# Fitting a nanobody to a helical face of a DUF2019 protein

The chemical problem at this site is how to cover nonpolar side chains on a mostly helical surface while satisfying the charged groups among them. Burying hydrocarbon is generally favorable, but taking water away from a charge is costly unless a partner replaces it. The target is a DUF2019 domain-containing protein from Hyphomicrobiales, and the binder is a nanobody.

Target sequence: MKRAKLENMSVDQLVGRYAEVGVALEKAELMGEIGRVNRLFGQIIALERELRARGCDARLALFALYDHPSPQVRLNAAKATLGVASDAAKRVIQDIYDTESGPQALDGGMTLRFLENGVFKPD

Starting nanobody: QLQLVESGGGLVQAGGSMRLSCAASGTFTINTWGWHRQAPGKQRELVAKIYKEFTIYDDSVKGRFTISRDNTKNTVYLQMNSLKVEDTAVYYCAAYKYSPGLKTYWGQGTQVTVSS

Predicted complex (target, then binder):
């Protein structure tokens, strides 16, 4: 995903794209498509970087994804907002850990552990 | 289509209190709301945001303003205490509803004027 394209998108468009890529990421993980997983993760990082560059208000637009039906989308959004909305993001991650049985629950559990022991220091 | 109707604005003396309300049309539960404000000559800025029971405030209003919501009325509130002249602005409610893409709905705005 080229940076110039992202600069022209509205916050609403960026958040919508973030959700679409997260759904695709979940499916690619389920199907074992490693190359696609890596490319989609690269797109997630690019979208997060653009939202971060626009400021705290833009990052907080990811709150709208905390109720997304895909646990991958909810996990991505919560992790991306830990530095600006720690309590709400942790609750979302905890709920994924408590209620899901797939890789997103494992990722969520590891994320919470690394927050507690100081290995992960979100900004 | 979702419509937002704001109420509660007006004139108040510094140190006073005011409550803004914003009701959404429709049958959908809205879990994510925000209040923004725009003072003359300034950019619109986030005042407060709520997701279910979790709240976030701009530093300038922490401890003075409280955002809350009533799920049964599909309504968000902003309780503003210890008002300052610098709180004078047009206040906008926002509702955030995701679908294939995020849609942000805005109210028409309500004027809050704080006199010294």
């Amino acid at each position: 995903m080229k940076r110039a394209k992202l600069e022209n998108m509205s916050v609403d468009q960026l958040v919508g794209r973030y959700a679409e890529v997260g759904v695709a990421l979940e499916k690619a993980e389920l199907m074992g498509e490693i190359g696609r997983v890596n490319r989609l993760f690269g797109q997630i990082i690019a979208l997060e970087r653009e939202l971060r560059a626009r400021g705290c208000d833009a990052r907080l637009a990811l709150f709208a994804l905390y109720d997304h039906p895909s646990p991958q989308v909810r996990l991505n959004a919560a992790k991306a907002t830990l530095g600006v909305a720690s309590d709400a993001a942790k609750r979302v991650i905890q709920d994924i850990y408590d209620t899901e049985s797939g890789p997103q629950a494992l990722d969520g559990g590891m994320t919470l552990r690394f927050l507690e022991n100081g290995v992960f220091k979100p900004d | 289509q979702l419509q937002l109707v704001e109420s509660g604005g007006g004139l108040v003396q510094a140190g006073g209190s005011m409550r803004l309300s914003c009701a959404a049309s429709g049958t959908f539960t809205i879990n994510t709301w925000g209040w923004h404000r725009q003072a003359p000559g300034k950019q619109r800025e986030l005042v407060a945001k709520i997701y279910k029971e979790f709240t976030i405030y701009d530093d300038s209003v922490k401890g003075r303003f409280t955002i809350s919501r009533d799920n049964t009325k599909n309504t968000v509130y902003l309780q503003m205490n210890s008002l300052k002249v610098e709180d004078t602005a047009v206040y906008y409610c926002a509702a955030y509803k995701y679908s294939p893409g995020l849609k942000t709905y805005w109210g028409q705005g309500t004027q809050v004027t704080v006199s010294s």

Numbering runs sequentially along each chain, without an antibody scheme. All structures and effects on binding here are computed rather than measured, so they may be mistaken. Each mutant is made from the running best and compared with it, beginning with the starting nanobody, which has no reliably predicted binding position.

## The CDR3 loop

The mutant p.Gly101Phe + p.Leu102Ile scores below the starting design. Neither version settles convincingly on the target, so no contacts explain the drop, and the two replacements cannot be judged separately.

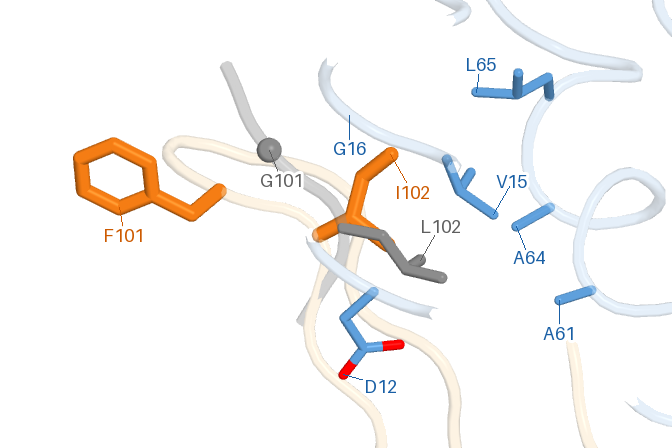
The replacements p.Gly101Phe + p.Leu102Ile, with old side chains in gray, new ones in orange and target residues, including Asp12, Val15 and Ala64, in blue. The close-ups each come from a single predicted structure, whose polar contacts are dashed; the text counts only contacts that most of the models share.

With p.Tyr98Arg, the nanobody also scores below the start. An aromatic ring gives way to a flexible, positive side chain, but the placement remains too uncertain to supply a reason.

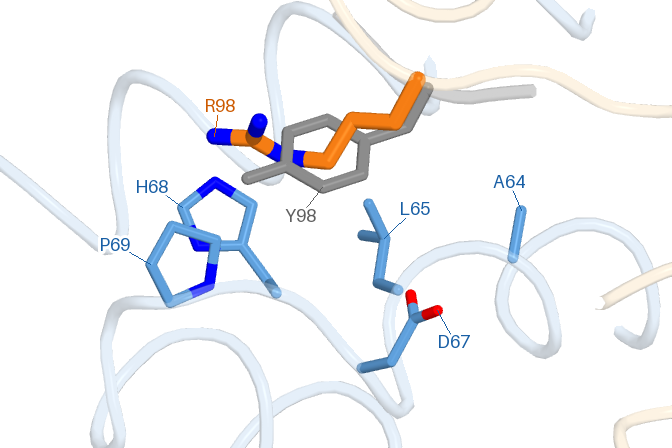
The p.Tyr98Arg replacement beside target Leu65, Asp67 and His68.

## CDR2 and the surface around target Phe63 and Arg91

The mutant p.Tyr51Trp scores above the start and becomes the running best. The complex now has a credible pose, with binder Trp51 lying against target Phe63, Tyr66, Asp67, Ala88, Arg91 and Val92 and hydrogen bonding to that aspartate. Indole probably suits this mixed patch because it offers a broader nonpolar face than tyrosine while still carrying a hydrogen bond donor.

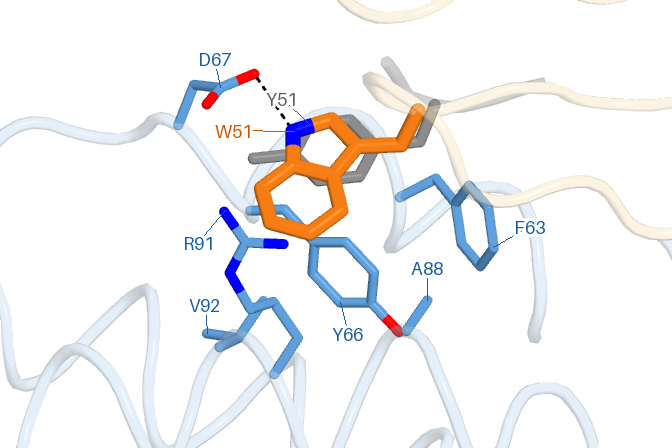
The p.Tyr51Trp replacement among target Phe63, Tyr66, Asp67 and Arg91.

Next, p.Thr32Ala + p.Glu53Asp + p.Phe54Asp + p.Thr55Ala scores far below the running best, and the pose becomes uncertain. Beforehand, binder Thr32 in CDR1 touches target Phe63, binder Glu53 forms a salt bridge with target Arg91, and binder Phe54 covers target Asp87, Ala88 and Arg91. Binder Thr55 has no consistent partner. Trading the ring for a charge could be costly, though this mutant cannot single it out.

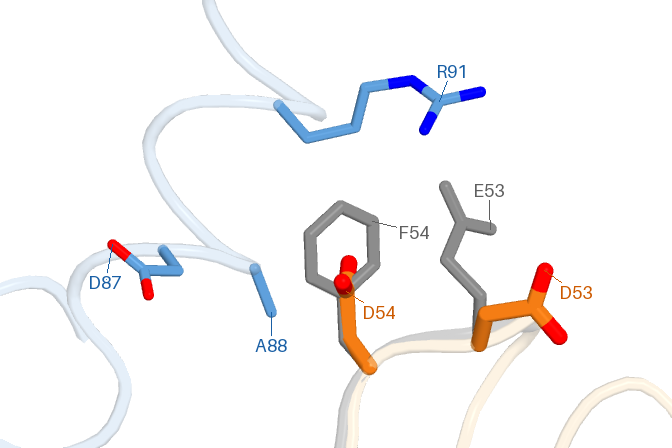
The p.Glu53Asp + p.Phe54Asp replacements, overlaid on the earlier pose, near target Asp87, Ala88 and Arg91.

The pair p.Lys52Arg + p.Thr55Ala scores above the running best and is carried forward. Binder Lys52 sits near the like charge of target Arg91. Arginine keeps that neighbor but adds a salt bridge to target Asp95, while position 55 stays without a stable contact. The bridge may outweigh the hydrogen bonds lost elsewhere, from the binder's Leu46 backbone to target Asp57 and from binder Thr104 to target Asp12, but the alanine could contribute too.

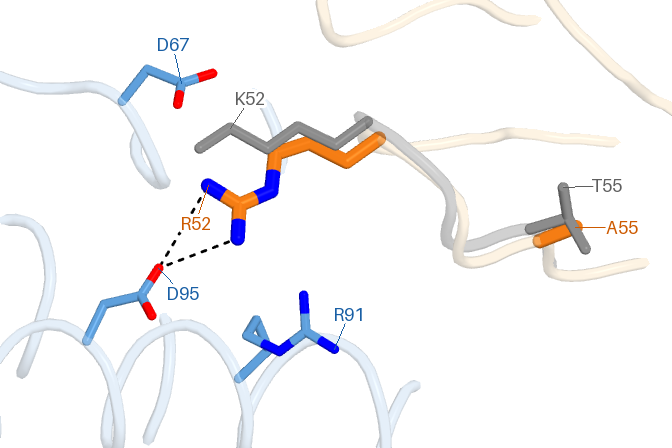
The p.Lys52Arg + p.Thr55Ala replacements with target Asp67, Arg91 and Asp95.

The mutant p.Ile56Val scores above the running best and replaces it. Isoleucine rests on target Phe63 and Ala85, and valine keeps both while also meeting target Leu60. Since the smaller residue gains a neighbor, removing a carbon may let this stretch sit more snugly on the nonpolar surface.

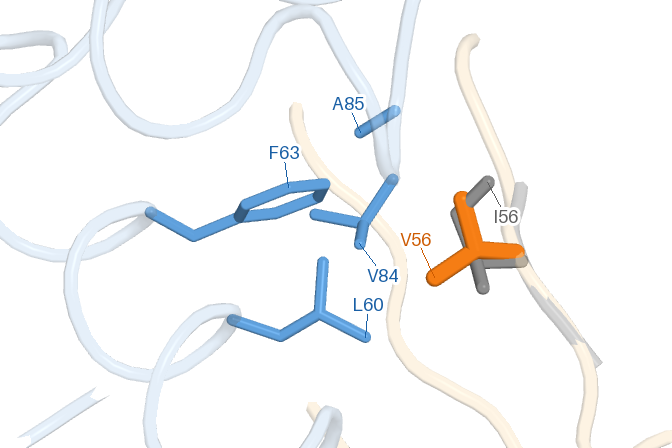
The p.Ile56Val replacement against target Leu60, Phe63 and Ala85.

## Rings and charges across the loops

With p.Tyr98Phe, the design scores about level with the running best, so tyrosine stays. Either ring lies against target Ala19, Leu65 and His68, which suggests that the hydroxyl adds little.

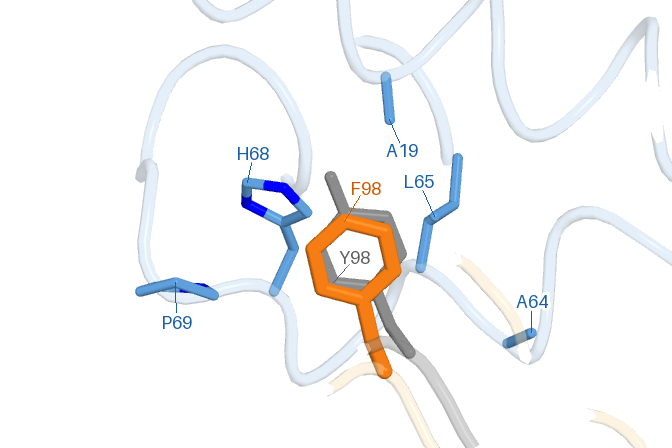
The p.Tyr98Phe replacement beside target Ala19, Leu65 and His68.

The mutant p.Arg52Tyr + p.Thr104Asp scores far below the running best and cannot be placed reliably. It removes the arginine that pairs with target Asp95, along with a threonine that, in the current running best, again hydrogen bonds to target Asp12. A carboxylate facing that aspartate would plausibly be repelled, but either replacement could be responsible.

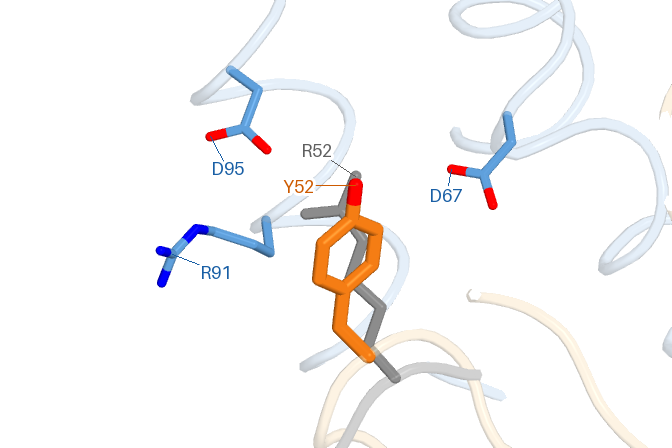
The p.Arg52Tyr replacement near target Asp67, Arg91 and Asp95.

On its own, p.Arg52Asp scores below the running best. Reversing the charge turns the unfavorable approach to target Arg91 into a salt bridge, but gives up the bridge to target Asp95. With target Asp67 also nearby, the neighborhood seems to prefer a cation. It pays to check all the surrounding charges before fixing one apparent repulsion.

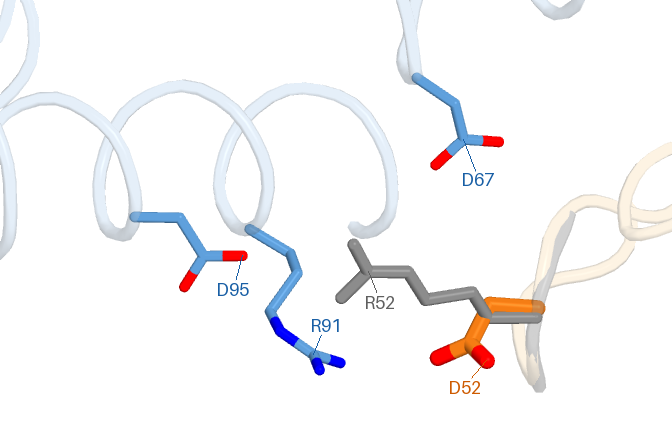
The p.Arg52Asp replacement with target Asp67, Arg91 and Asp95.

The combination p.Arg52Thr + p.Glu53Asp + p.Phe54His + p.Tyr98Trp scores far below the running best. It alters the salt bridge partners of target Asp95 and Arg91, plus the rings that lie on target Ala88 and Leu65. No dependable pose remains to show which change matters most.

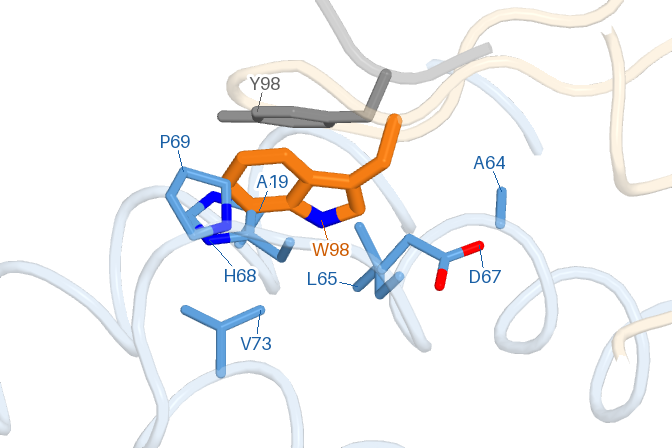
The p.Tyr98Trp replacement, overlaid on the earlier pose, near target Ala19, Leu65 and His68.

Tried alone, p.Phe54Asp scores below the running best. The aspartate still touches target Ala88 and Arg91 and even forms a salt bridge with the latter, while binder Arg52 no longer crowds that positive charge. However, the packing against target Asp87 is gone. A ring spread over this helix appears to be worth more than an ion pair that must compete with water.

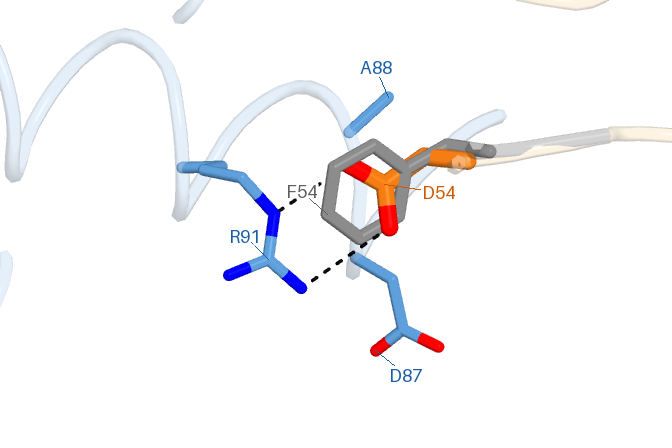
The p.Phe54Asp replacement against target Asp87, Ala88 and Arg91.

The combination p.Thr32Ala + p.Glu53Asp + p.Phe54Tyr + p.Pro100Lys scores above the running best, and all four replacements are kept. Binder Ala32 still touches target Phe63, and binder Tyr54 covers the same residues as phenylalanine. Binder position 53 loses its bridge to target Arg91, and position 100 has no lasting contact before or after.

Elsewhere, binder Lys49 exchanges a hydrogen bond to the backbone of target Leu60 for one to the backbone of target Asp57. That aspartate also gains a salt bridge with the lysine and a hydrogen bond with the binder's framework His36. A small shift in seating may explain the gain, though no single replacement can claim it. The changes at binder positions 32 and 53, earlier part of a rejected mutant, are tolerated in this setting.

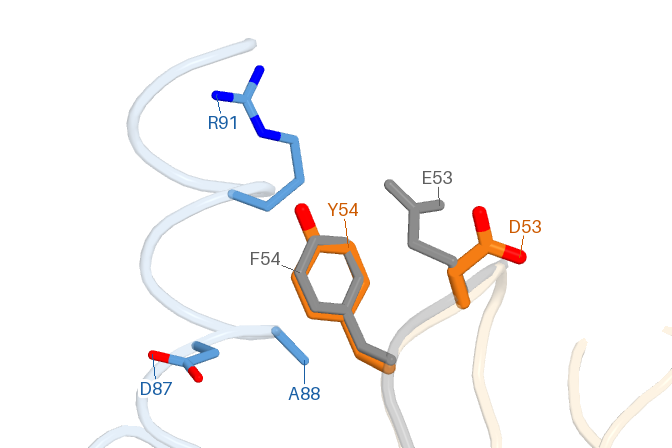
The p.Glu53Asp + p.Phe54Tyr replacements beside target Asp87, Ala88 and Arg91.

## The CDR2 contact face and its surroundings

The pair p.Tyr54Asn + p.Val56Ile scores far below the running best, leaving the placement unresolved. It takes the ring off target Asp87, Ala88 and Arg91 and restores the bulkier residue beside target Leu60, Phe63 and Ala85. The earlier single replacements at these positions suggest that both changes may hurt.

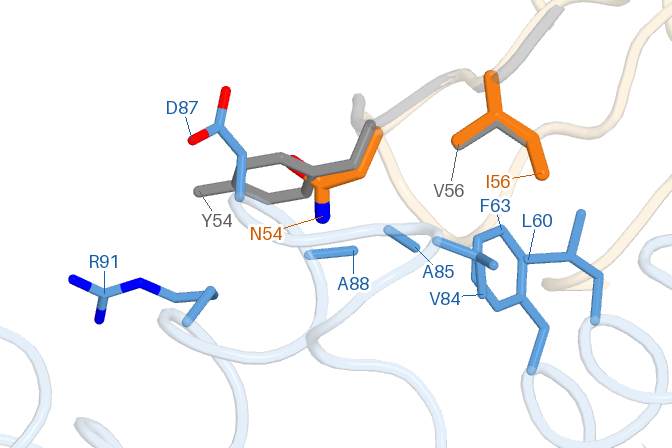
The p.Tyr54Asn + p.Val56Ile replacements, overlaid on the earlier pose, with target Leu60, Phe63, Ala88 and Arg91.

With p.Trp51Ser + p.Tyr54Leu + p.Val56Trp + p.Leu102Gln, the nanobody scores far below the running best and has no trustworthy pose. Both rings around target Ala88 and Arg91 disappear, a large indole replaces the compact valine, and a polar amide replaces the leucine lying on target Asp12 and Val15. Disrupted packing is a likely cause, but the blame cannot be divided.

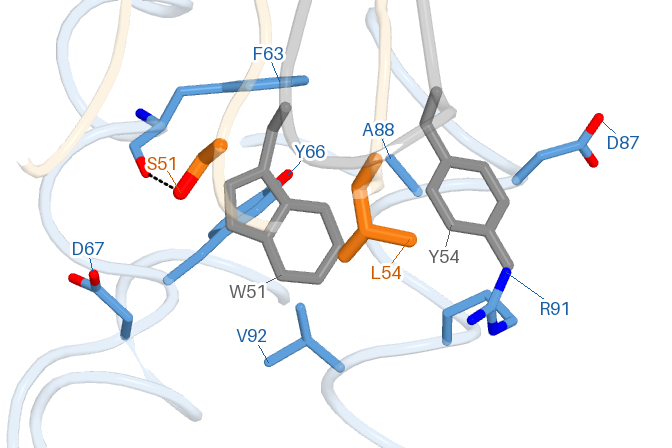
The p.Trp51Ser + p.Tyr54Leu replacements among target Phe63, Tyr66, Ala88 and Arg91.

The mutant p.Arg52His scores below the running best. By now binder Arg52 bridges both target Asp67 and Asp95. Histidine manages only a hydrogen bond to the former, and binder Trp51 loses touch with target Ala88. Being shorter and mostly uncharged at neutral pH, histidine probably cannot serve both carboxylates.

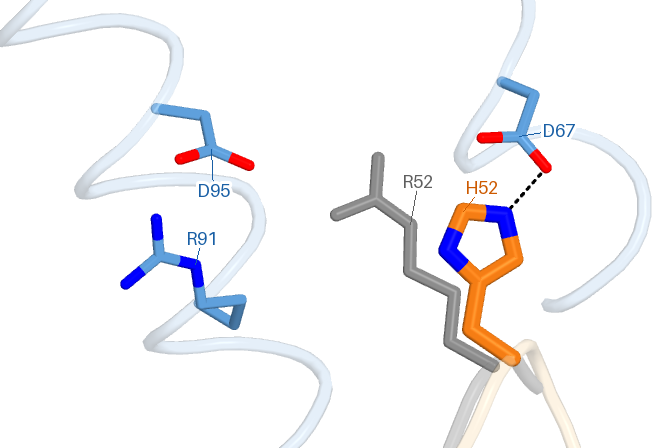
The p.Arg52His replacement near target Asp67, Arg91 and Asp95.

Over in CDR3, p.Lys97Arg scores above the running best and is retained. Neither side chain touches the target consistently, so the contacts do not explain the gain.

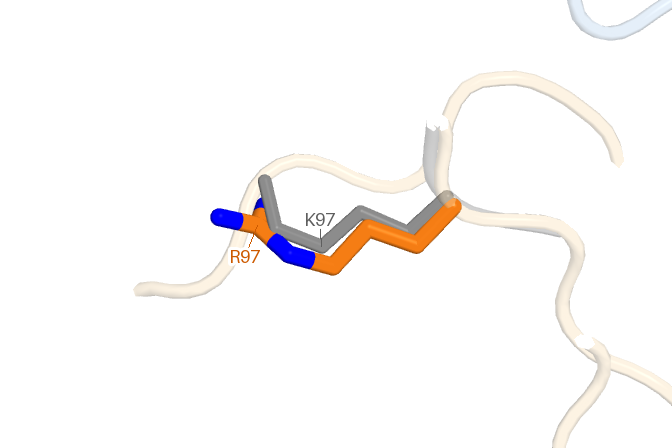
The p.Lys97Arg replacement, with no target residue close enough to be drawn.

## What this target wants from a binder

The overall best is p.Thr32Ala + p.Tyr51Trp + p.Lys52Arg + p.Glu53Asp + p.Phe54Tyr + p.Thr55Ala + p.Ile56Val + p.Lys97Arg + p.Pro100Lys. It scores far above the start and has a confidently predicted interface.

Final nanobody: QLQLVESGGGLVQAGGSMRLSCAASGTFTINAWGWHRQAPGKQRELVAKIWRDYAVYDDSVKGRFTISRDNTKNTVYLQMNSLKVEDTAVYYCAAYRYSKGLKTYWGQGTQVTVSS

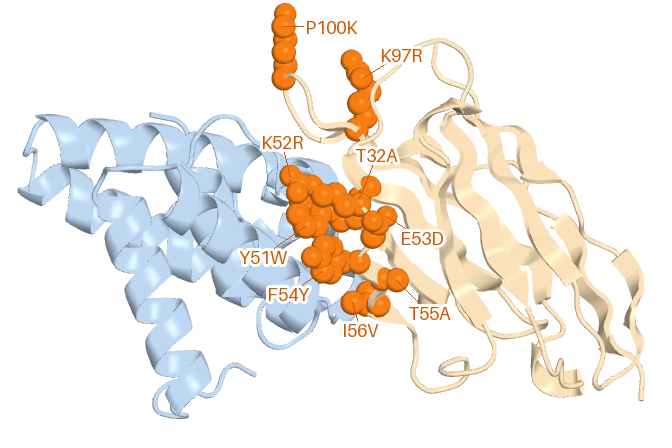
The final complex, with the target in pale blue, the binder in pale orange and side chains that differ from the start as orange spheres.

The predictions favor an interface centered on CDR2. Binder position 51 does best with tryptophan, which covers the patch around target Phe63 and Tyr66 and hydrogen bonds to target Asp67. Alongside it, the binder benefits from arginine at 52 to reach target Asp67 and Asp95, phenylalanine or tyrosine at 54 over target Ala88 and Arg91, and a compact valine at 56 against target Leu60 and Phe63.

Around that center, the modelled complex pairs binder His36 and Lys49 with target Asp57, sets a tyrosine or phenylalanine at binder position 98 against target Leu65, and brings binder Leu102 and Thr104 to target Asp12.

The predictions argue against aspartate or histidine at binder position 52, giving up the ring at 54 for a salt bridge, and extra bulk at 56. An acid at binder position 104, facing target Asp12, also looks best avoided, although it appears only alongside another replacement.